User: A tryptophan on a target loop sits amid the site where this nanobody is modelled. The target is a glyoxalase from Actinomycetes.

Target: MPAITSRDVAAAEALYCGILGLEVAMRDEDSGFRMLRSPSNPSAQLVINDDGAVALPPGLVIDVGEAGEVDRVHASVSGMGLPVVDALSTRDWGIRRFSFVDTQGVCVTVVAHESPAERSPEAN

Starting nanobody: QVQLVESGGGLVQAEGSLRLSCLVSGDFFNYDALGWYRQAPGKQREFVARISIIDRTDYADSVRGRFTISKDNSKKTLYLQMGSLQPEDTAVYYCRLQDYVSYWGQGTQVTVSS

Predicted complex (target, then binder):
Amino acid sequence: MPAITSRDVAAAEALYCGILGLEVAMRDEDSGFRMLRSPSNPSAQLVINDDGAVALPPGLVIDVGEAGEVDRVHASVSGMGLPVVDALSTRDWGIRRFSFVDTQGVCVTVVAHESPAERSPEAN
Amino acid sequence: QVQLVESGGGLVQAEGSLRLSCLVSGDFFNYDALGWYRQAPGKQREFVARISIIDRTDYADSVRGRFTISKDNSKKTLYLQMGSLQPEDTAVYYCRLQDYVSYWGQGTQVTVSS
């Protein structure tokens, strides 16, 4: 299922509903999240995320134990063509993570702490 | 969109205990870390404790062993259990939600009398 980010999620919703014949299956006004679905084929879906509000709906948060496994899962998800909705990155506290949407429309965050490192500058 | 409201502060005697709460408003609870910071009069704001989305914790050396950070995802609430409180713990305590940007609460006053 493809996913996009947009600075104007209402405009993106209107566009893709218009050109693809999709309808809104889910809308979260606080986060700006949209899921659009084909009325004739419910497995045909499009996810729209607000670029300015990186907040995604709760789904699954999966601790995979080590940062290398995060990268391996990312490679597998990408090889399957599943939409990555939060890019693979390492945050300041050594938090390795990405998020994708599974075949059922669930937002899944895959995460682990990297090996111990010096304290984050924001801790001080 | 995200708001944080601290509560549970107050006046407590030295060696006493207090539990702070921070309610995070929103339809969902996604973040890198949640944390507590504090600021005493005339001092800079300092780190106290933080907890990651997968429950790894970190503490300032001055509070390690005395304070415990925890969270309840179903209640969208961050906690700080403070034990063995000393007068130098007197400060305004702020909660922080860290994602790509940070969101801060308005703070709650903790005063420890000798």

How do they meet?

Model: All structures and binding effects here are computed, not measured. Numbering is sequential along each chain, with no antibody scheme. That tryptophan, target W93, touches binder A33, R50, S52 and D58. Nearby, target R91 and R97 pair with binder acids, while target V61 and H113 meet CDR2.

User: Can I to L at binder position 54 be regarded as beneficial?

Model: No, it is predicted to be detrimental. In CDR2, I54 rests against target D63, V111, A112 and H113. Leucine yields no reliable pose, suggesting that shape matters here beyond hydrophobicity.

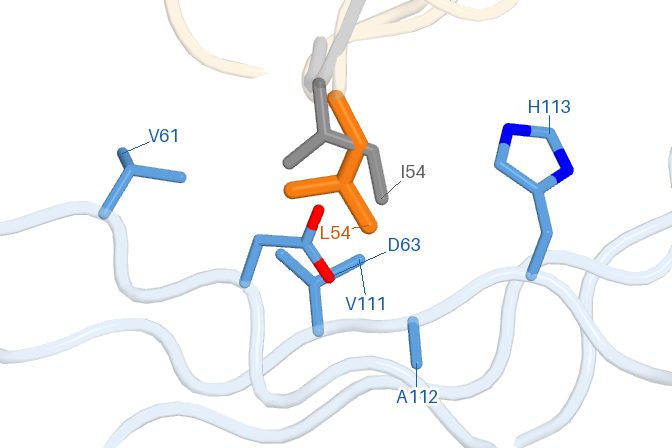
I to L at 54 on the earlier pose near target D63, V111 and H113, with the old side chain gray, the new orange and target residues blue. These views use one predicted model apiece and draw its polar contacts as dashes; the description keeps to bonds found in a majority of the models.

User: Would N to L at position 30 be preferred over the running best?

Model: No, the running best is predicted to bind far better. N30 in CDR1 only grazes target R97, and leucine leaves the placement uncertain. A nonpolar group may be a poor neighbor for that charge.

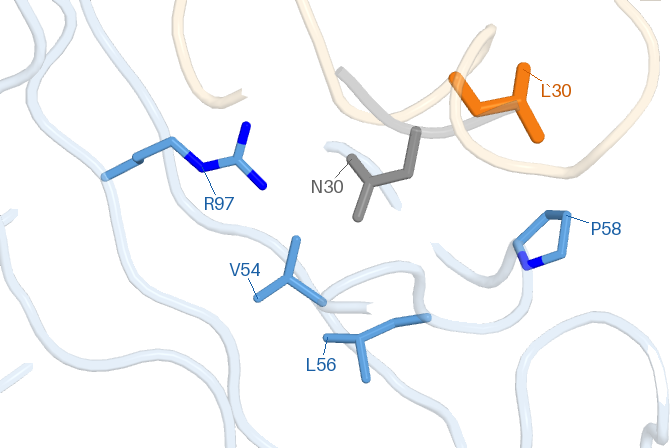
N to L at 30 on the earlier pose, near target P58 and R97.

User: Is Y to L at position 31 beneficial, detrimental or neutral?

Model: Detrimental, by prediction. Y31 in CDR1 hydrogen-bonds to target R97 through its backbone. Leucine could do likewise, so that contact doesn't explain why no dependable pose emerges.

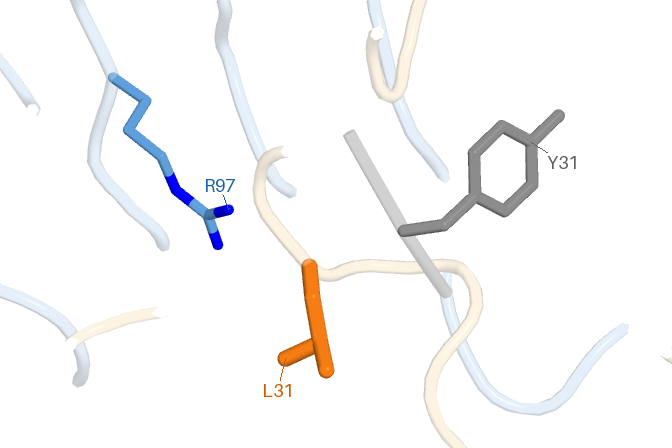
Y to L at 31, beside target R97.

User: Is S to I at position 52 a gain, a loss or neutral?

Model: A large predicted loss. S52 in CDR2 nestles against target W93 and H113, hydrogen-bonding to the histidine. Isoleucine adds bulk and lacks the hydroxyl, either of which could explain its unresolved pose.

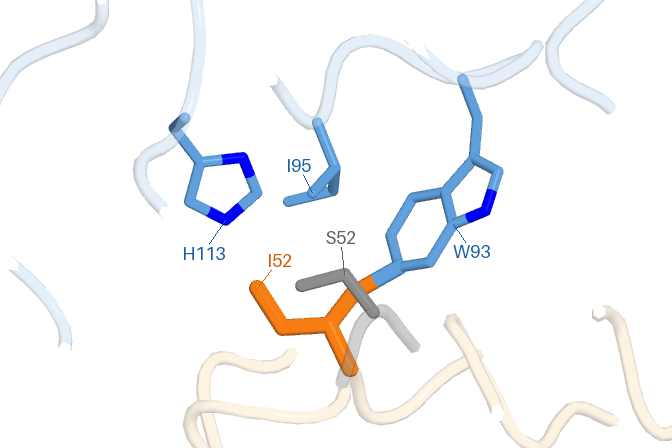
S to I at 52, with target W93, I95 and H113.

User: Is binding worse or better with S to K at position 52?

Model: Much worse, as modelled, again without a trustworthy pose. Lysine can donate hydrogen bonds, but is probably too long for serine's niche beside target W93 and H113.

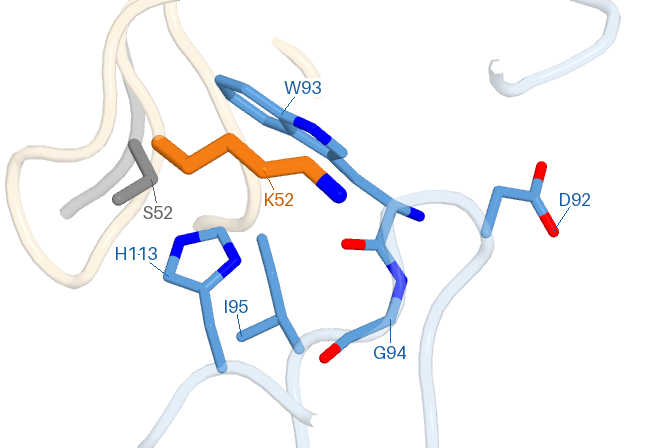
S to K at 52 on the earlier pose, near target W93 and H113.

User: Does N to D at position 30 count as beneficial?

Model: Yes, it is predicted to help, and it joins the running best. The pose shifts, and asparagine's glancing contact becomes a salt bridge with target R97, plausibly because aspartate offers opposite charge at similar size.

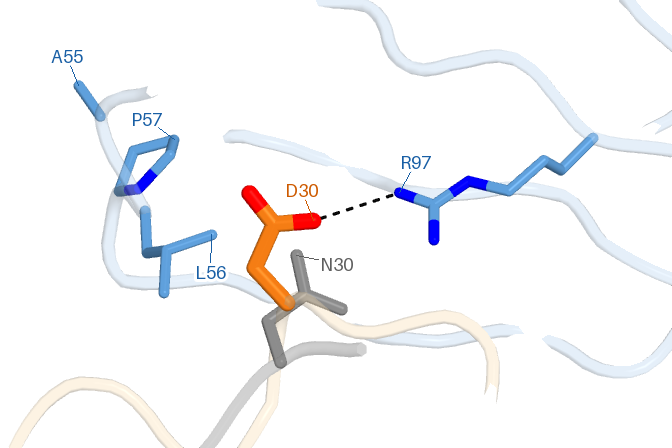
N to D at 30 near target R97, with the old binder laid onto the new pose.

User: Would Y to R at position 31 beat the running best?

Model: No, its predicted binding is far weaker. Tyrosine's backbone bond to target R97 gives way to an uncertain pose, and the contacts don't reveal why.

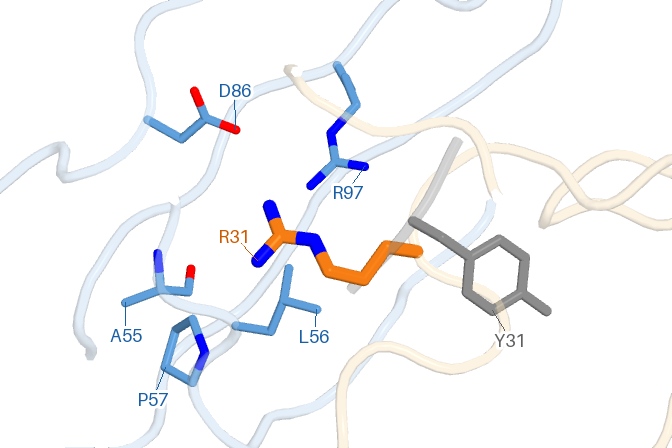
Y to R at 31 on the earlier pose, near target D86 and R97.

User: Which label fits S to Y at position 102: beneficial, detrimental or neutral?

Model: Strongly detrimental, as computed. S102 in CDR3 has no stable target contact, yet tyrosine leaves no credible pose. The ring might disturb the loop, but the contacts offer no explanation.

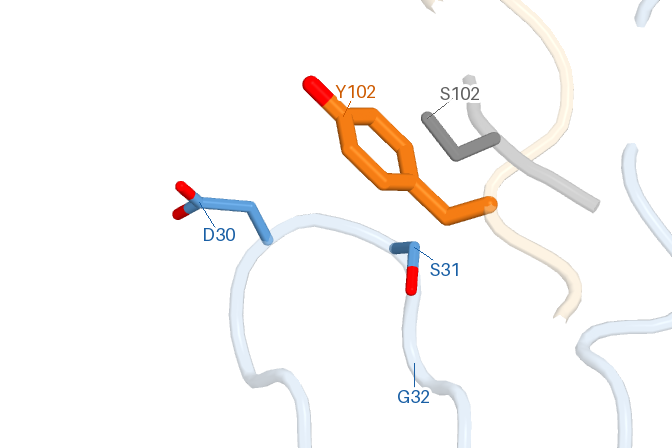
S to Y at 102 on the earlier pose, near target D30, S31 and G32.

User: Gain, loss or neutral for Y to R at position 100?

Model: A predicted gain, and it is carried forward. Y100 in CDR3 hydrogen-bonds to target D86 and R91 and leans on R91. In a shifted pose, arginine still lies against R91 and forms a salt bridge with D86, which apparently outweighs the nearby like charge.

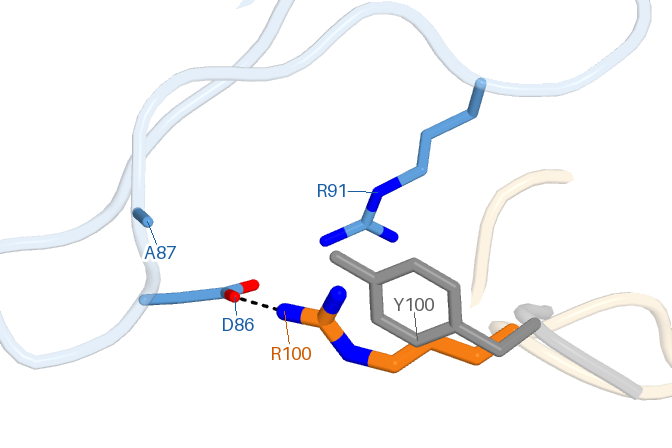
Y to R at 100 near target D86 and R91, with the old binder laid onto the new pose.

User: Does Y to K at position 31 make binding worse or better?

Model: Better, by prediction, so it enters the running best. Lysine only brushes target R97, whose backbone hydrogen bond now comes from binder D30, replacing that residue's salt bridge. Binder F29 gains contact with target G59 and V61, while binder I54 loses target V111. The benefit may lie in this rearrangement. Positive charge alone is an unlikely explanation, since arginine fares badly here, albeit before R100 is present.

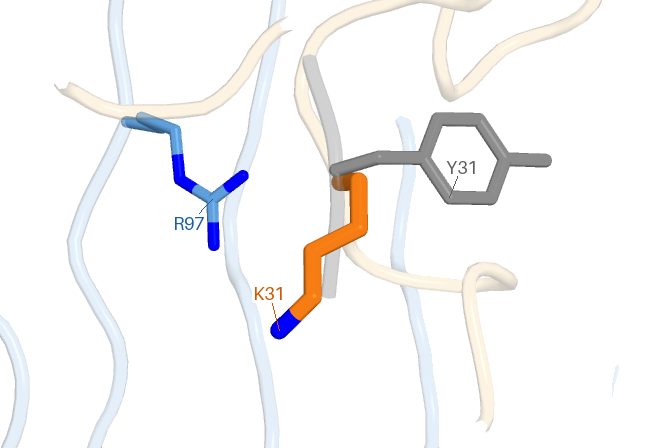
Y to K at 31, beside target R97.

User: Can I to V at position 54 be considered beneficial?

Model: No, the prediction is detrimental. Isoleucine reaches target D63, A112 and H113, whereas the shorter valine keeps only D63. Together with leucine's result, this suggests that both length and branching matter.

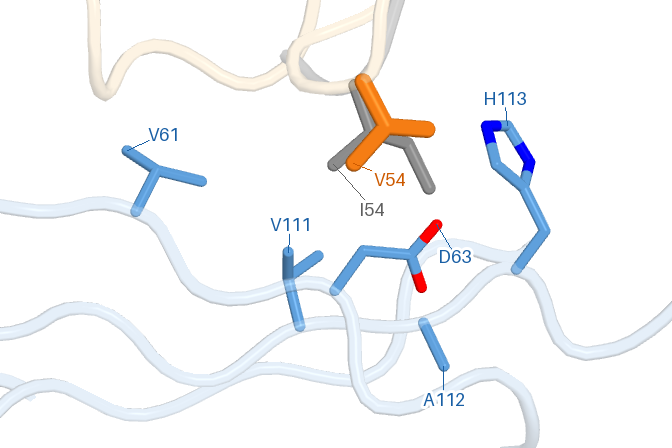
I to V at 54, with target D63, A112 and H113.

User: Is D to W at position 32 preferable to the running best?

Model: No, the running best is expected to bind far better. D32 in CDR1 forms salt bridges with target R91 and R97. Tryptophan gives no convincing pose, probably because it removes the charge and crowds the arginines.

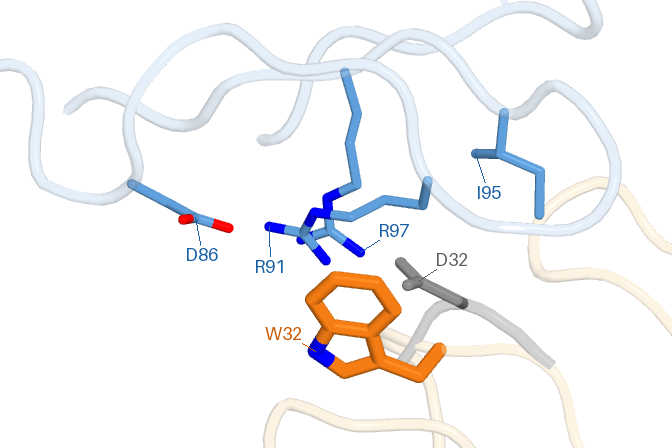
D to W at 32 on the earlier pose, near target R91 and R97.

User: Beneficial, detrimental or neutral for F to L at position 29?

Model: Detrimental in the model. This CDR1 ring covers target G59 and V61. With leucine, the pose moves and the residue has no lasting target contact, suggesting that this patch needs the ring's reach.

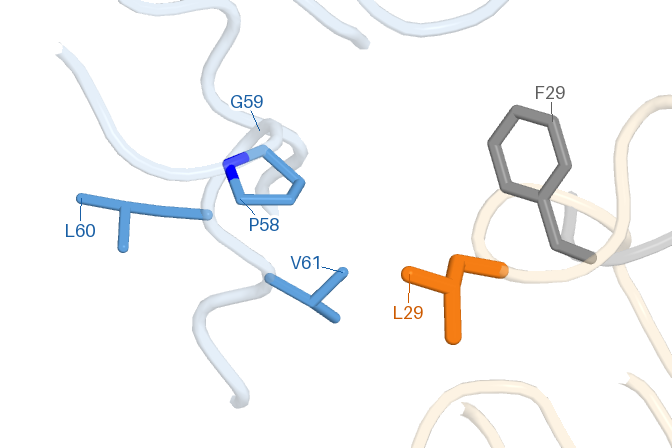
F to L at 29, with target G59 and V61.

User: Would you label A to S at position 33 gain, loss or neutral?

Model: A large computed loss. A33 in CDR1 touches target W93, and serine leaves the pose undetermined. A hydroxyl may be poorly satisfied against that largely nonpolar ring.

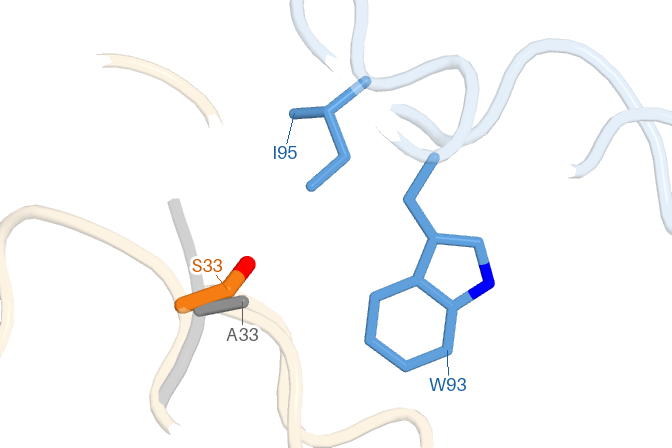
A to S at 33 on the earlier pose, near target W93 and I95.

User: Is binding worse or better with A to I at position 33?

Model: Better, as predicted, and the substitution is kept. Where alanine meets only target W93, isoleucine also reaches D92 and I95. Binder I53 gains contact with target I95, and binder Q98 hydrogen-bonds to target D92. The larger nonpolar group seems to fill available space.

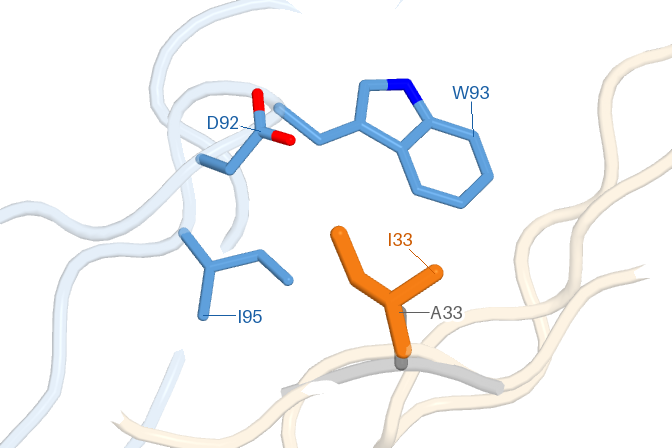
A to I at 33, with target D92, W93 and I95.

User: Is D to M at position 30 beneficial?

Model: No, it is modelled as detrimental. The backbone bond to target R97 survives, but the pose shifts and binder I53 loses target I95. Aspartate's charge may help even without a direct salt bridge.

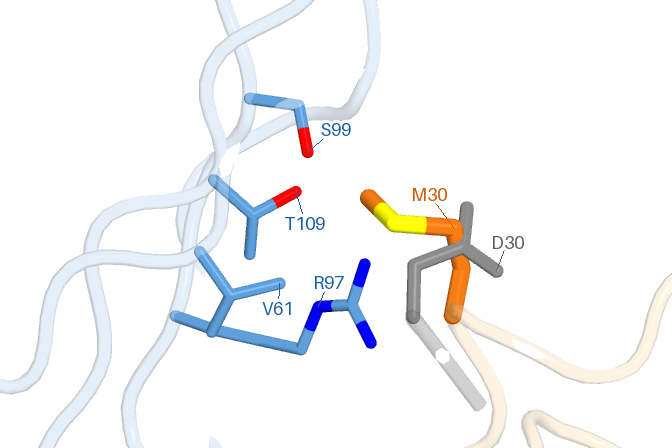
D to M at 30, with target V61 and R97.

User: Would R to T at position 56 be favored over the running best?

Model: No, it is predicted to bind far worse. Like arginine, threonine at this CDR2 position touches target W93 and H113, but the pose moves and binder I53 parts from target I95. The long side chain may steady the arrangement, though the contacts don't fully explain so large a drop.

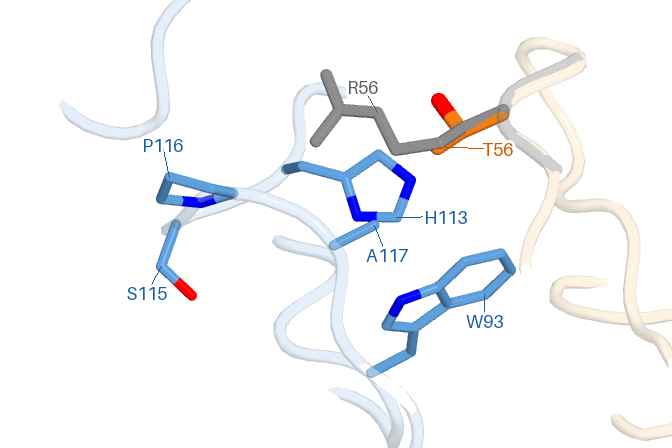
R to T at 56, with target W93 and H113.

User: Which design comes out best overall?

Model: The one combining N to D at position 30, Y to K at 31, A to I at 33 and Y to R at 100. Its predicted binding is far better than the start's, with a confidently modelled interface.

Final nanobody: QVQLVESGGGLVQAEGSLRLSCLVSGDFFDKDILGWYRQAPGKQREFVARISIIDRTDYADSVRGRFTISKDNSKKTLYLQMGSLQPEDTAVYYCRLQDRVSYWGQGTQVTVSS

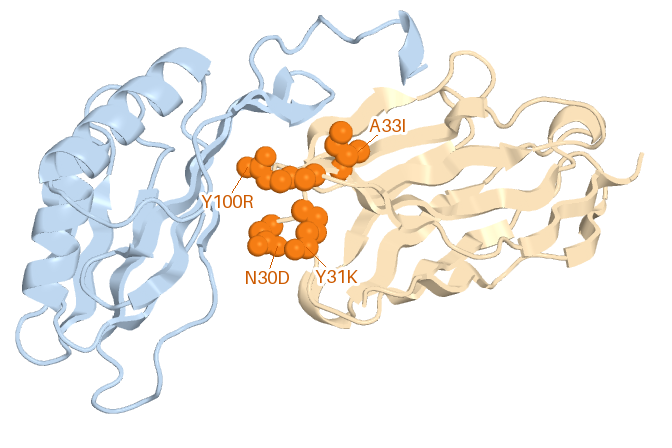
The final complex, target pale blue and binder pale orange, with side chains that differ from the start as orange spheres.

User: What does this target want from a binder?

Model: Around target W93 and H113, the predictions favor nonpolar isoleucine at binder position 33, small polar serine at 52, isoleucine at 54 and long arginine at 56. Binder R50, I53 and D58 also line this region, though their alternatives are untested.

Along the charged patch, they favor aspartates at binder positions 30 and 32, facing target R97 and R91, and arginine at 100 for target D86. Lysine at 31 seems to help indirectly, alongside an aromatic ring at 29 covering target G59 and V61.

They disfavor bulk at binder positions 52 and 102, nonpolar replacements at 30 and 32, leucine or arginine at 31, serine at 33, and shorter or reshaped side chains at 29, 54 and 56.